Student: The target is an OmpR/PhoB-type domain-containing protein from Chloroflexota.

Target sequence: MNINELDLLQSLMQQLGAVIAYSRLKQKAWGDTVVTDAAVHMAIRRLHKKLNCSNRKVRLIRDHRGIGYSLSIP

Starting nanobody, numbered sequentially along the chain: QVQLVESVGGLVQPGDSLRLSCAASGPVPRILLTAWFRQVPGKEREFVSHILSDGNTYYADSVEGRFTISRDSAKRTVYLQMNTLAPEDTAAYYCAAIVLIRDPDGRPNLVYSWGQGTLVTVSS

Predicted structure:
Amino acid sequence: MNINELDLLQSLMQQLGAVIAYSRLKQKAWGDTVVTDAAVHMAIRRLHKKLNCSNRKVRLIRDHRGIGYSLSIP
Amino acid sequence: QVQLVESVGGLVQPGDSLRLSCAASGPVPRILLTAWFRQVPGKEREFVSHILSDGNTYYADSVEGRFTISRDSAKRTVYLQMNTLAPEDTAAYYCAAIVLIRDPDGRPNLVYSWGQGTLVTVSS
């Protein structure tokens, strides 16, 4: 797991169930480096592939399209 | 696989305190987060509190100031101290955990587990 993926995971864990905006996730994981929403989506996809959830139909990390991501325990 | 065992709940009076525990057993290499949820029959499960592996805590507004989550790492146990209980706190309380494990290939996995729940009743 690389540093960007770890920072994203830590950000999502700070408040279970809360939707964390894409802009806030960009700031936490990439700091002042300008990145696109696509960079966030790609990093979350890589994080999902590295995390082997026991129920594959119910993901721990949920995309709230146009808004951000949340982490929940299903 | 991680197993979570909650303490026995109870029947208490308004204003009373009660402490719940959630003990983790099995091969548990790293617990990242332990949380408490509660559920009133017929309603959706409600977040109560969580504690991260670094010690940071977070509380739902409805319990902040009254409930305290803490951890005893030596016992692999997380506690929920519930003070100033009211009838609105009556629910089945569940603990849950997110655990980082490594599979045989050495790859990290994020798994979760739930306790079976324990009933807390605050009489009116």
């Amino acid at each position: 797991m690389n540093i960007n993926e770890l920072d994203l995971l830590q950000s999502l864990m700070q408040q279970l169930g809360a939707v964390i905006a894409y802009s806030r996730l960009k700031q936490k994981a990439w700091g002042d480096t300008v990145v696109t929403d696509a960079a966030v989506h790609m990093a979350i996809r890589r994080l999902h592939k590295k995390l082997n959830c026991s129920n594959r139909k119910v993901r721990l990390i949920r995309d709230h399209r146009g808004i951000g991501y949340s982490l929940s325990i299903p | 696989q991680v197993q979570l065992v909650e303490s026995v709940g109870g029947l208490v009076q308004p204003g009373d305190s009660l402490r719940l525990s959630c003990a983790a057993s099995g091969p548990v290499p790293r617990i990242l987060l332990t949380a408490w949820f509660r559920q009133v029959p017929g309603k959706e499960r409600e977040f109560v509190s969580h504690i991260l592996s670094d010690g940071n805590t977070y509380y739902a507004d409805s319990v902040e100031g009254r409930f305290t989550i803490s951890r005893d790492s030596a016992k692999r146990t997380v506690y929920l101290q519930m003070n100033t209980l009211a009838p609105e706190d009556t629910a089945a309380y569940y603990c849950a955990a997110i655990v980082l494990i490594r599979d045989p290939d050495g790859r990290p996995n994020l798994v979760y587990s739930w306790g079976q729940g324990t009933l807390v009743t605050v009489s009116s």

Tutor: Every structure and binding outcome here is computed, not measured.

Student: What does A35→S + L110→Y + Y112→N do?

Tutor: It is predicted to bind worse. In the starting CDR3, L110 rests against target L51 and L60, and Y112 against target L60, I73 and P74; A35 in CDR1 only grazes target L16. The mutant has no reliable pose. Small, polar asparagine may cover that hydrophobic surface poorly, but the mutations aren't separated.

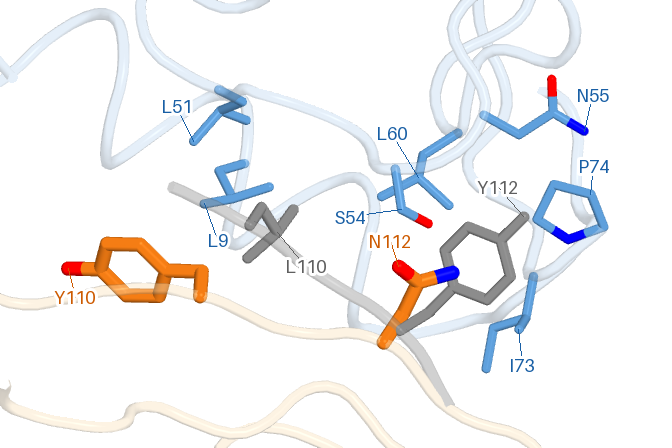
L110→Y + Y112→N overlaid on the earlier pose near target L51, L60, I73 and P74, with old side chains gray, new ones orange and target residues blue. These views use one predicted model apiece and draw its polar contacts as dashes; the discussion ignores those that don't recur across predictions.

Student: And Y58→L + I98→V + N109→M?

Tutor: Predicted affinity decreases, and the placement becomes uncertain. Leucine cannot make the hydrogen bond from CDR2's Y58 to target Q15, and valine shortens CDR3's I98, which lies against target L71 and I73. N109 only skims target K50, L51 and N52.

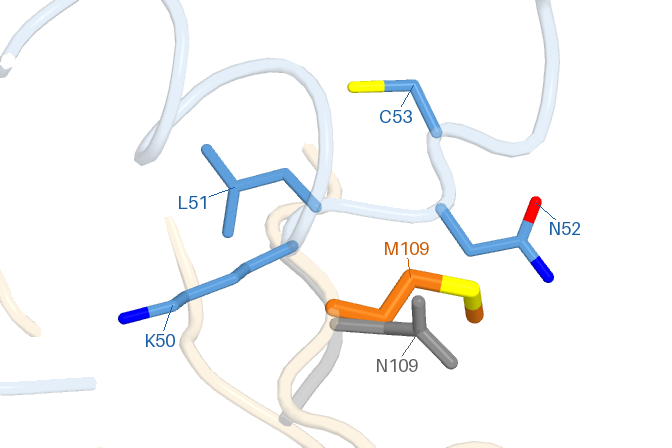
N109→M beside target K50, L51 and N52.

Student: What about V111→T alone?

Tutor: This is expected to enhance affinity, and it becomes the working design. V111 in CDR3 brushes target N52, while the similarly shaped but more polar threonine makes no steady contact. The contacts don't explain the gain.

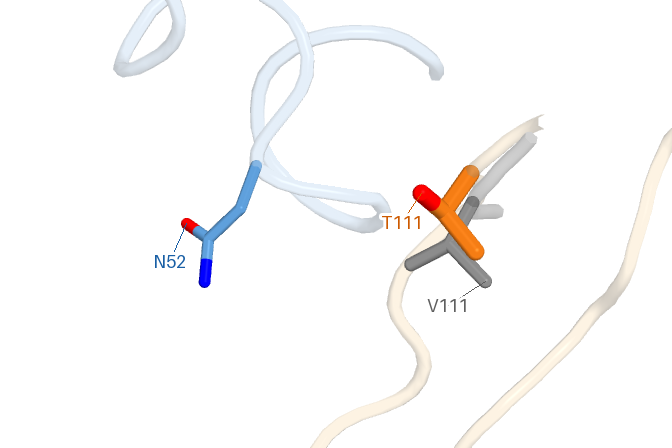
V111→T near target N52.

Student: How does L33→Y + Y58→V + L110→I compare with that?

Tutor: It is predicted to bind far worse, with no dependable pose. Three contacting side chains change together: CDR1's L33 against target M13 and L16, Y58 against target Q15, and L110 against target L51 and L60. I can't single one out.

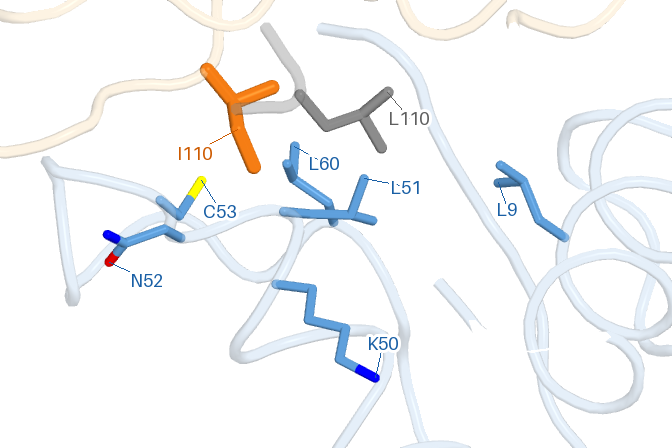
L110→I near target L9, L51 and L60.

Student: And L33→Y + L100→I + L110→I?

Tutor: Predicted affinity falls, again without a clear pose. Y58 stays, and CDR3's L100 hardly reaches target L51, so suspicion falls on the mutations shared with the previous mutant. Tyrosine's hydroxyl might sit badly by target M13 and L16.

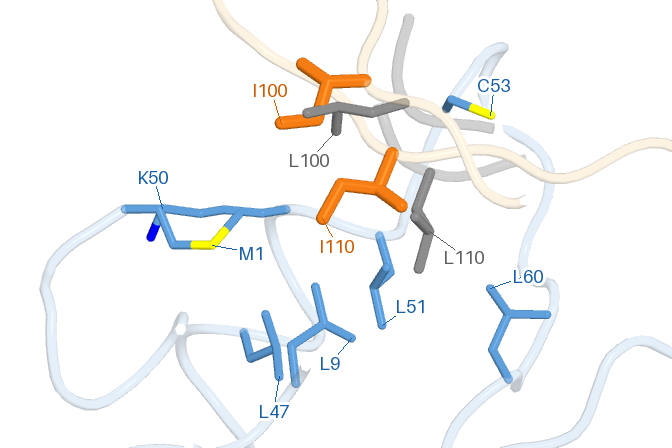
L100→I + L110→I near target M1, L47 and L51.

Student: What happens with A96→K + I98→W + P108→N?

Tutor: That is expected to reduce affinity sharply. In CDR3, A96 and I98 meet target I73, I98 also meets target L71, and P108 leans on target L51. No convincing complex emerges. A charge and a bulky ring could both be awkward at snug hydrophobic contacts.

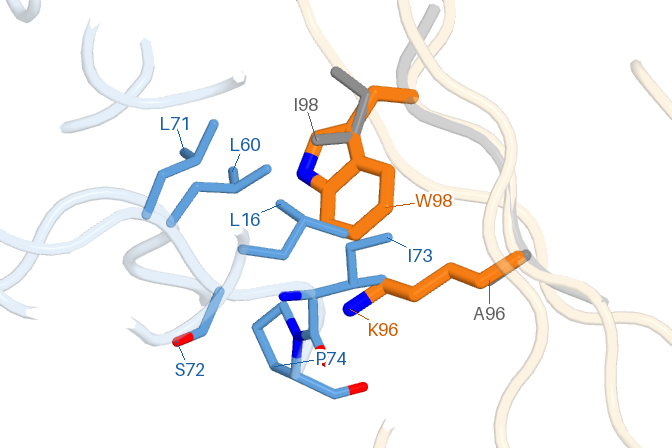
A96→K + I98→W overlaid on the earlier pose near target L71 and I73.

Student: How about N56→H + I98→H + D103→S?

Tutor: It is predicted to bind much worse, and its pose is unresolved. Binder N56 and D103 only graze target Q14 and N52, respectively. The likelier cause is polar histidine replacing I98 against target L71 and I73.

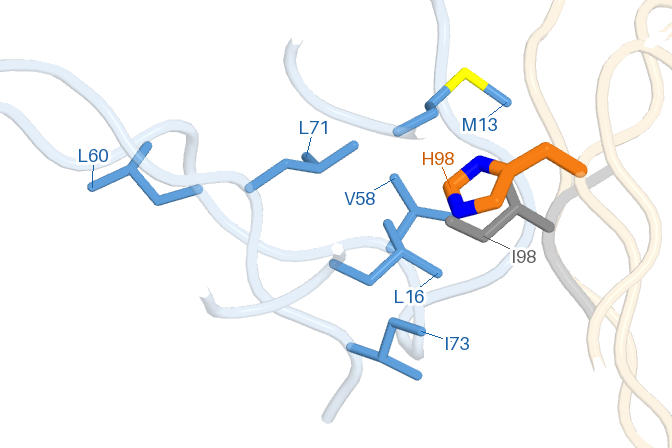
I98→H near target L71 and I73.

Student: And H50→V + Y58→H + D103→H?

Tutor: Predicted affinity drops steeply, leaving no trustworthy pose. H50 in CDR2 hydrogen-bonds to the backbone of target Q14 and touches target Q15 and L16. Valine's side chain cannot make that bond, though the change to Y58, beside target Q15, may matter too.

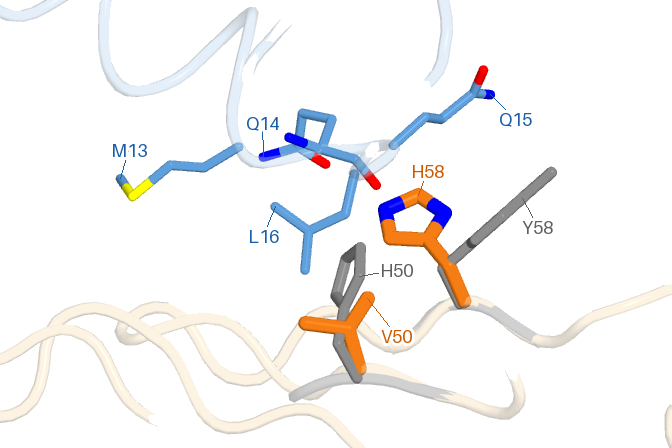
H50→V + Y58→H overlaid on the earlier pose near target Q14, Q15 and L16.

Student: What does L52→Y + Y58→H + N109→D give?

Tutor: A large decrease in predicted affinity. Binder L52 in CDR2 fits against target M13 and Q14, Y58 against target Q15, and N109 against target N52. Tyrosine might crowd its site and aspartate adds a charge, but without a credible pose the cause stays open.

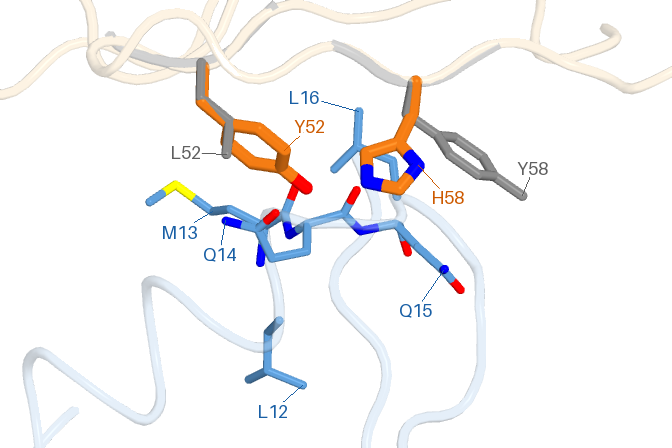
L52→Y + Y58→H overlaid on the earlier pose near target M13, Q14 and Q15.

Student: And Y58→K + P108→E + N109→I?

Tutor: This is predicted to bind better and becomes the working design. K58 hydrogen-bonds to target Q15, so a ring isn't essential there. E108 trades proline's contact with target L51 for a hydrogen bond to the backbone of target M1, while I109 only skims target N52 and its neighbors.

Elsewhere, binder L100 gains target M1 and L110 gains target L9. Binder H50 now rests against target Q14 but loses its hydrogen bond and its contact with target L16. The new polar bonds may outweigh those losses.

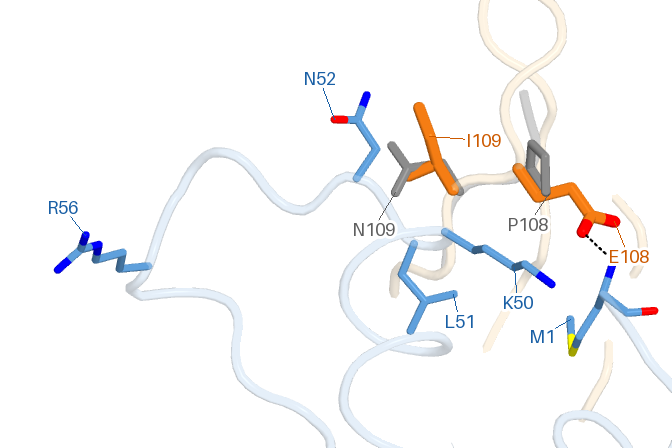
P108→E + N109→I near target M1, K50, L51 and N52.

Student: What about L33→R + L52→P + R107→L?

Tutor: It is expected to reduce affinity greatly, with no settled pose. Arginine brings charge to where L33 meets target M13 and L16. Proline may distort CDR2 where L52 meets target M13 and Q14. R107 in CDR3 has no steady contact to lose.

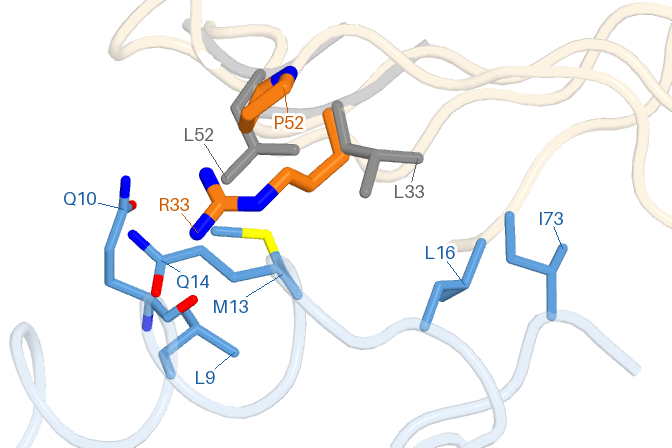
L33→R + L52→P overlaid on the earlier pose near target M13, Q14 and L16.

Student: How does L33→W + N56→S + L110→I fare?

Tutor: Predicted affinity increases, and all three mutations enter the working design. W33 keeps target M13 and L16 and also reaches target I73, so bulk alone probably doesn't explain the L33→Y mutants. Where L110 touched target L9 and L51, I110 lies against target K50 and L51 and forms backbone-to-backbone hydrogen bonds with target K50 and N52. Isoleucine's branching may favor that extended backbone, though it also appears in two weaker mutants.

S56, like asparagine, only grazes target Q14. The gain comes despite binder L52 losing target M13, A96 losing target I73, and K58 losing its bond to target Q15.

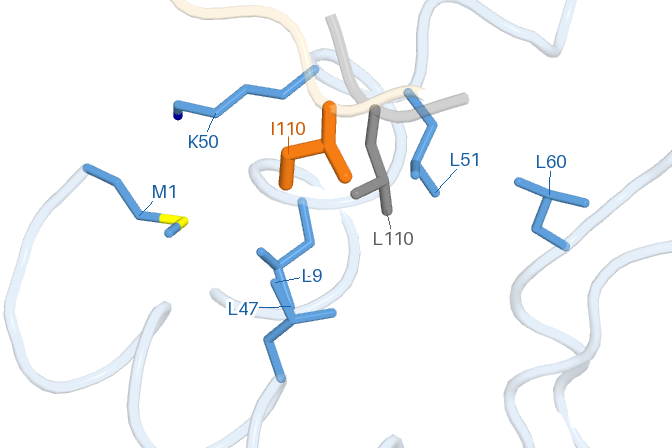
L110→I near target L9, K50 and L51.

Student: And D54→N + P104→S + D105→Y?

Tutor: Predicted affinity is about the same, so the working design stands. Position 54 in CDR2 just brushes target Q10 either way, and CDR3 positions 104 and 105 make no steady contact before or after.

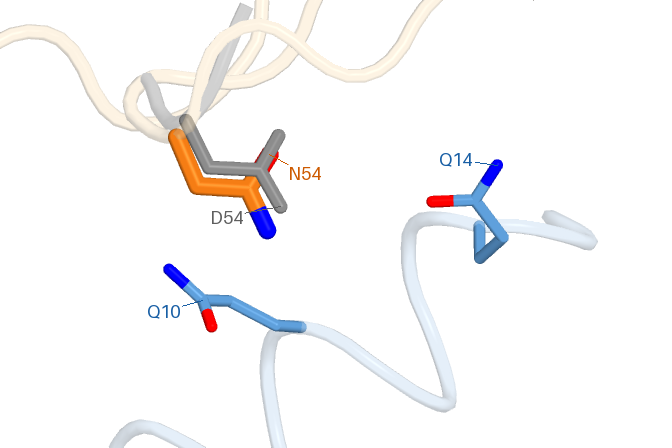
D54→N near target Q10 and Q14.

Student: What about R30→S + L32→Y + I110→L?

Tutor: It is predicted to bind far worse and has no reliable placement. In CDR1, R30 hardly touches target L6, but L32 sits against target M13, where tyrosine may not fit. Restoring leucine at 110 could also disturb the backbone pairing with target K50 and N52.

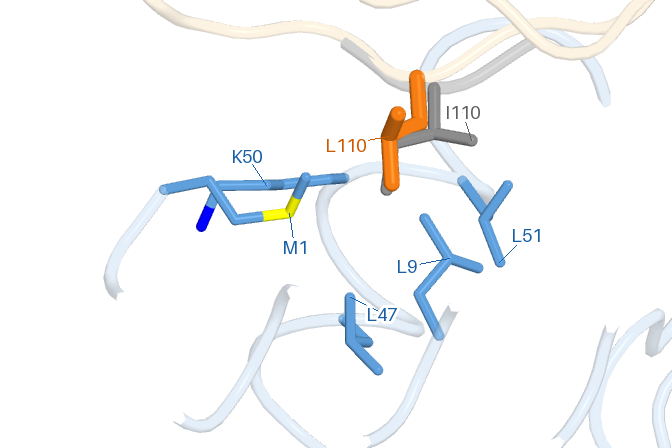
I110→L near target K50 and L51.

Student: And E108→M by itself?

Tutor: That is expected to reduce affinity. E108 hydrogen-bonds to the backbone of target M1 and lies against target M1 and K50; methionine loses the bond and only grazes that lysine. Binder I110 also trades its packing against target K50 for target M1. The carboxylate probably helps hold the loop, perhaps aided by the lysine's positive charge.

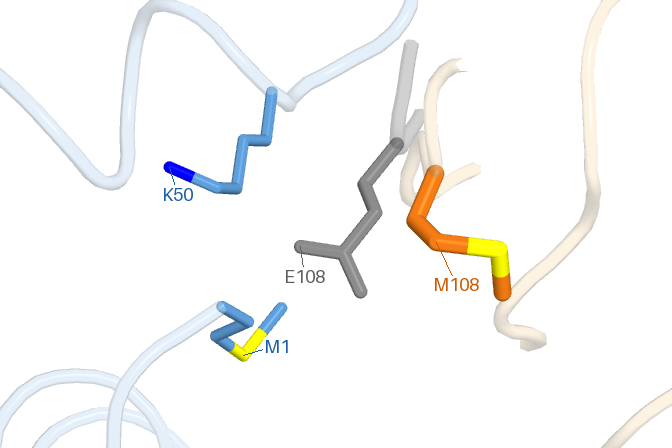
E108→M beside target M1 and K50.

Student: What does V28→I do?

Tutor: It leaves predicted affinity essentially unchanged and isn't kept. Neither side chain at this CDR1 position makes steady contact with the target.

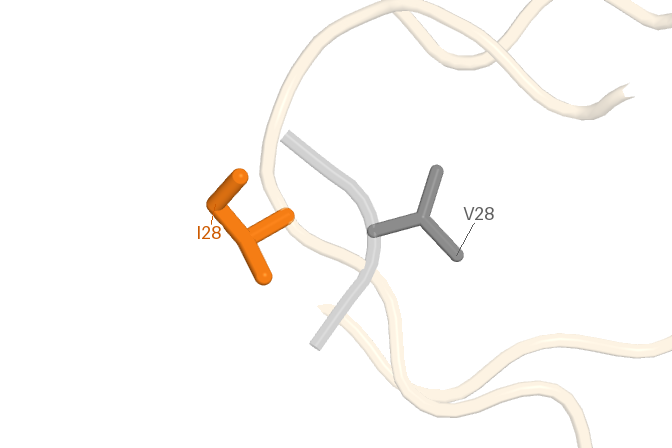
V28→I, with no target residue close enough to draw.

Student: And D54→N alone?

Tutor: It is predicted to bind about as well, so D54 stays. Both residues merely skim target Q10, and the charge seems to matter little.

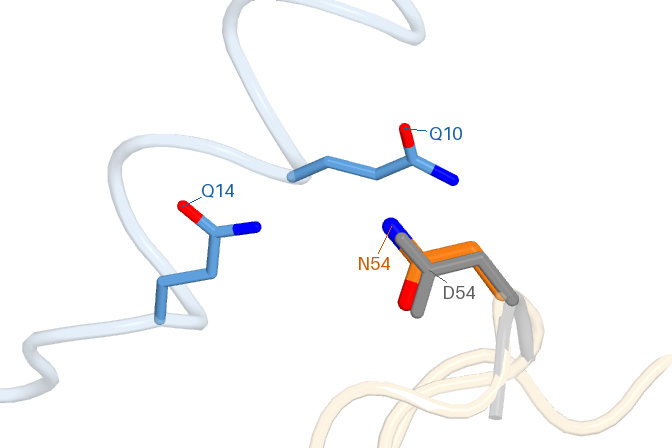
D54→N beside target Q10 and Q14.

Student: How about R30→L + I109→S + Y112→Q?

Tutor: Predicted affinity decreases sharply. Y112 spans target L60, I73 and P74, but glutamine keeps only the isoleucine, and framework W114 loses its hydrogen bond to the backbone of target P74. S109 loosens the contact I109 now makes with target N52, L30 drops a faint one with target L6, and I110 gains target M1. Losing the aromatic ring is a plausible main cause, though it isn't isolated.

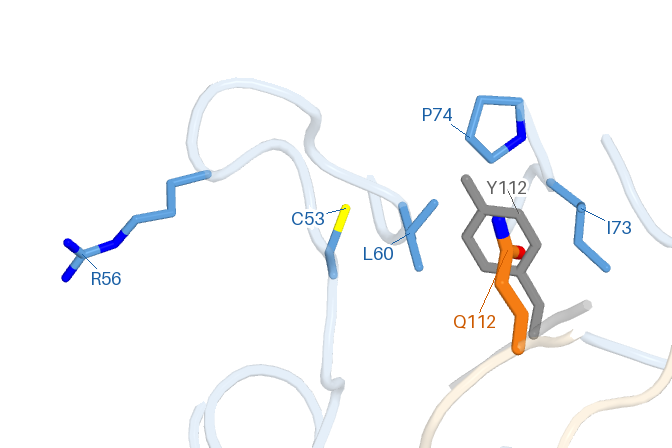
Y112→Q near target L60, I73 and P74.

Student: Which design is best overall?

Tutor: The one carrying L33→W + N56→S + Y58→K + P108→E + N109→I + L110→I + V111→T. It is predicted to bind far better than the start, with a moderately confident interface.

Its sequence is: QVQLVESVGGLVQPGDSLRLSCAASGPVPRILWTAWFRQVPGKEREFVSHILSDGSTKYADSVEGRFTISRDSAKRTVYLQMNTLAPEDTAAYYCAAIVLIRDPDGREIITYSWGQGTLVTVSS

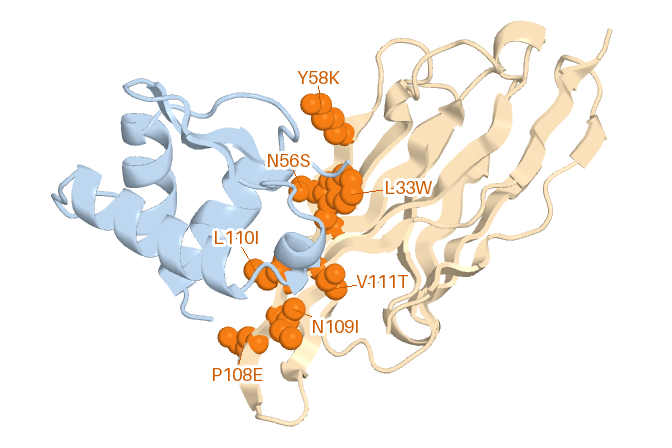
The final complex, with the target pale blue, the binder pale orange and side chains that differ from the start as orange spheres.

Student: So what does this target want from a binder?

Tutor: The predictions favor hydrophobic cover for target M13, L16 and I73, shared among binder L32, W33 and I98, with binder H50 and L52 against target Q14. They favor aromatic Y112 over target L60, I73 and P74, alongside W114 and its hydrogen bond. Around target M1 and K50 to N52, they favor glutamate at binder 108 and isoleucines at 109 and 110, the latter pairing backbone to backbone. Threonine at 111 helps for unclear reasons, while binder positions 28, 54, 104 and 105 tolerate the changes tried.

They argue against methionine at 108. More tentatively, since these mutations come in groups, avoid charge at 33 or 96, replacing I98, tyrosine at 32 or 33, tyrosine or proline at 52, and smaller polar side chains at 112.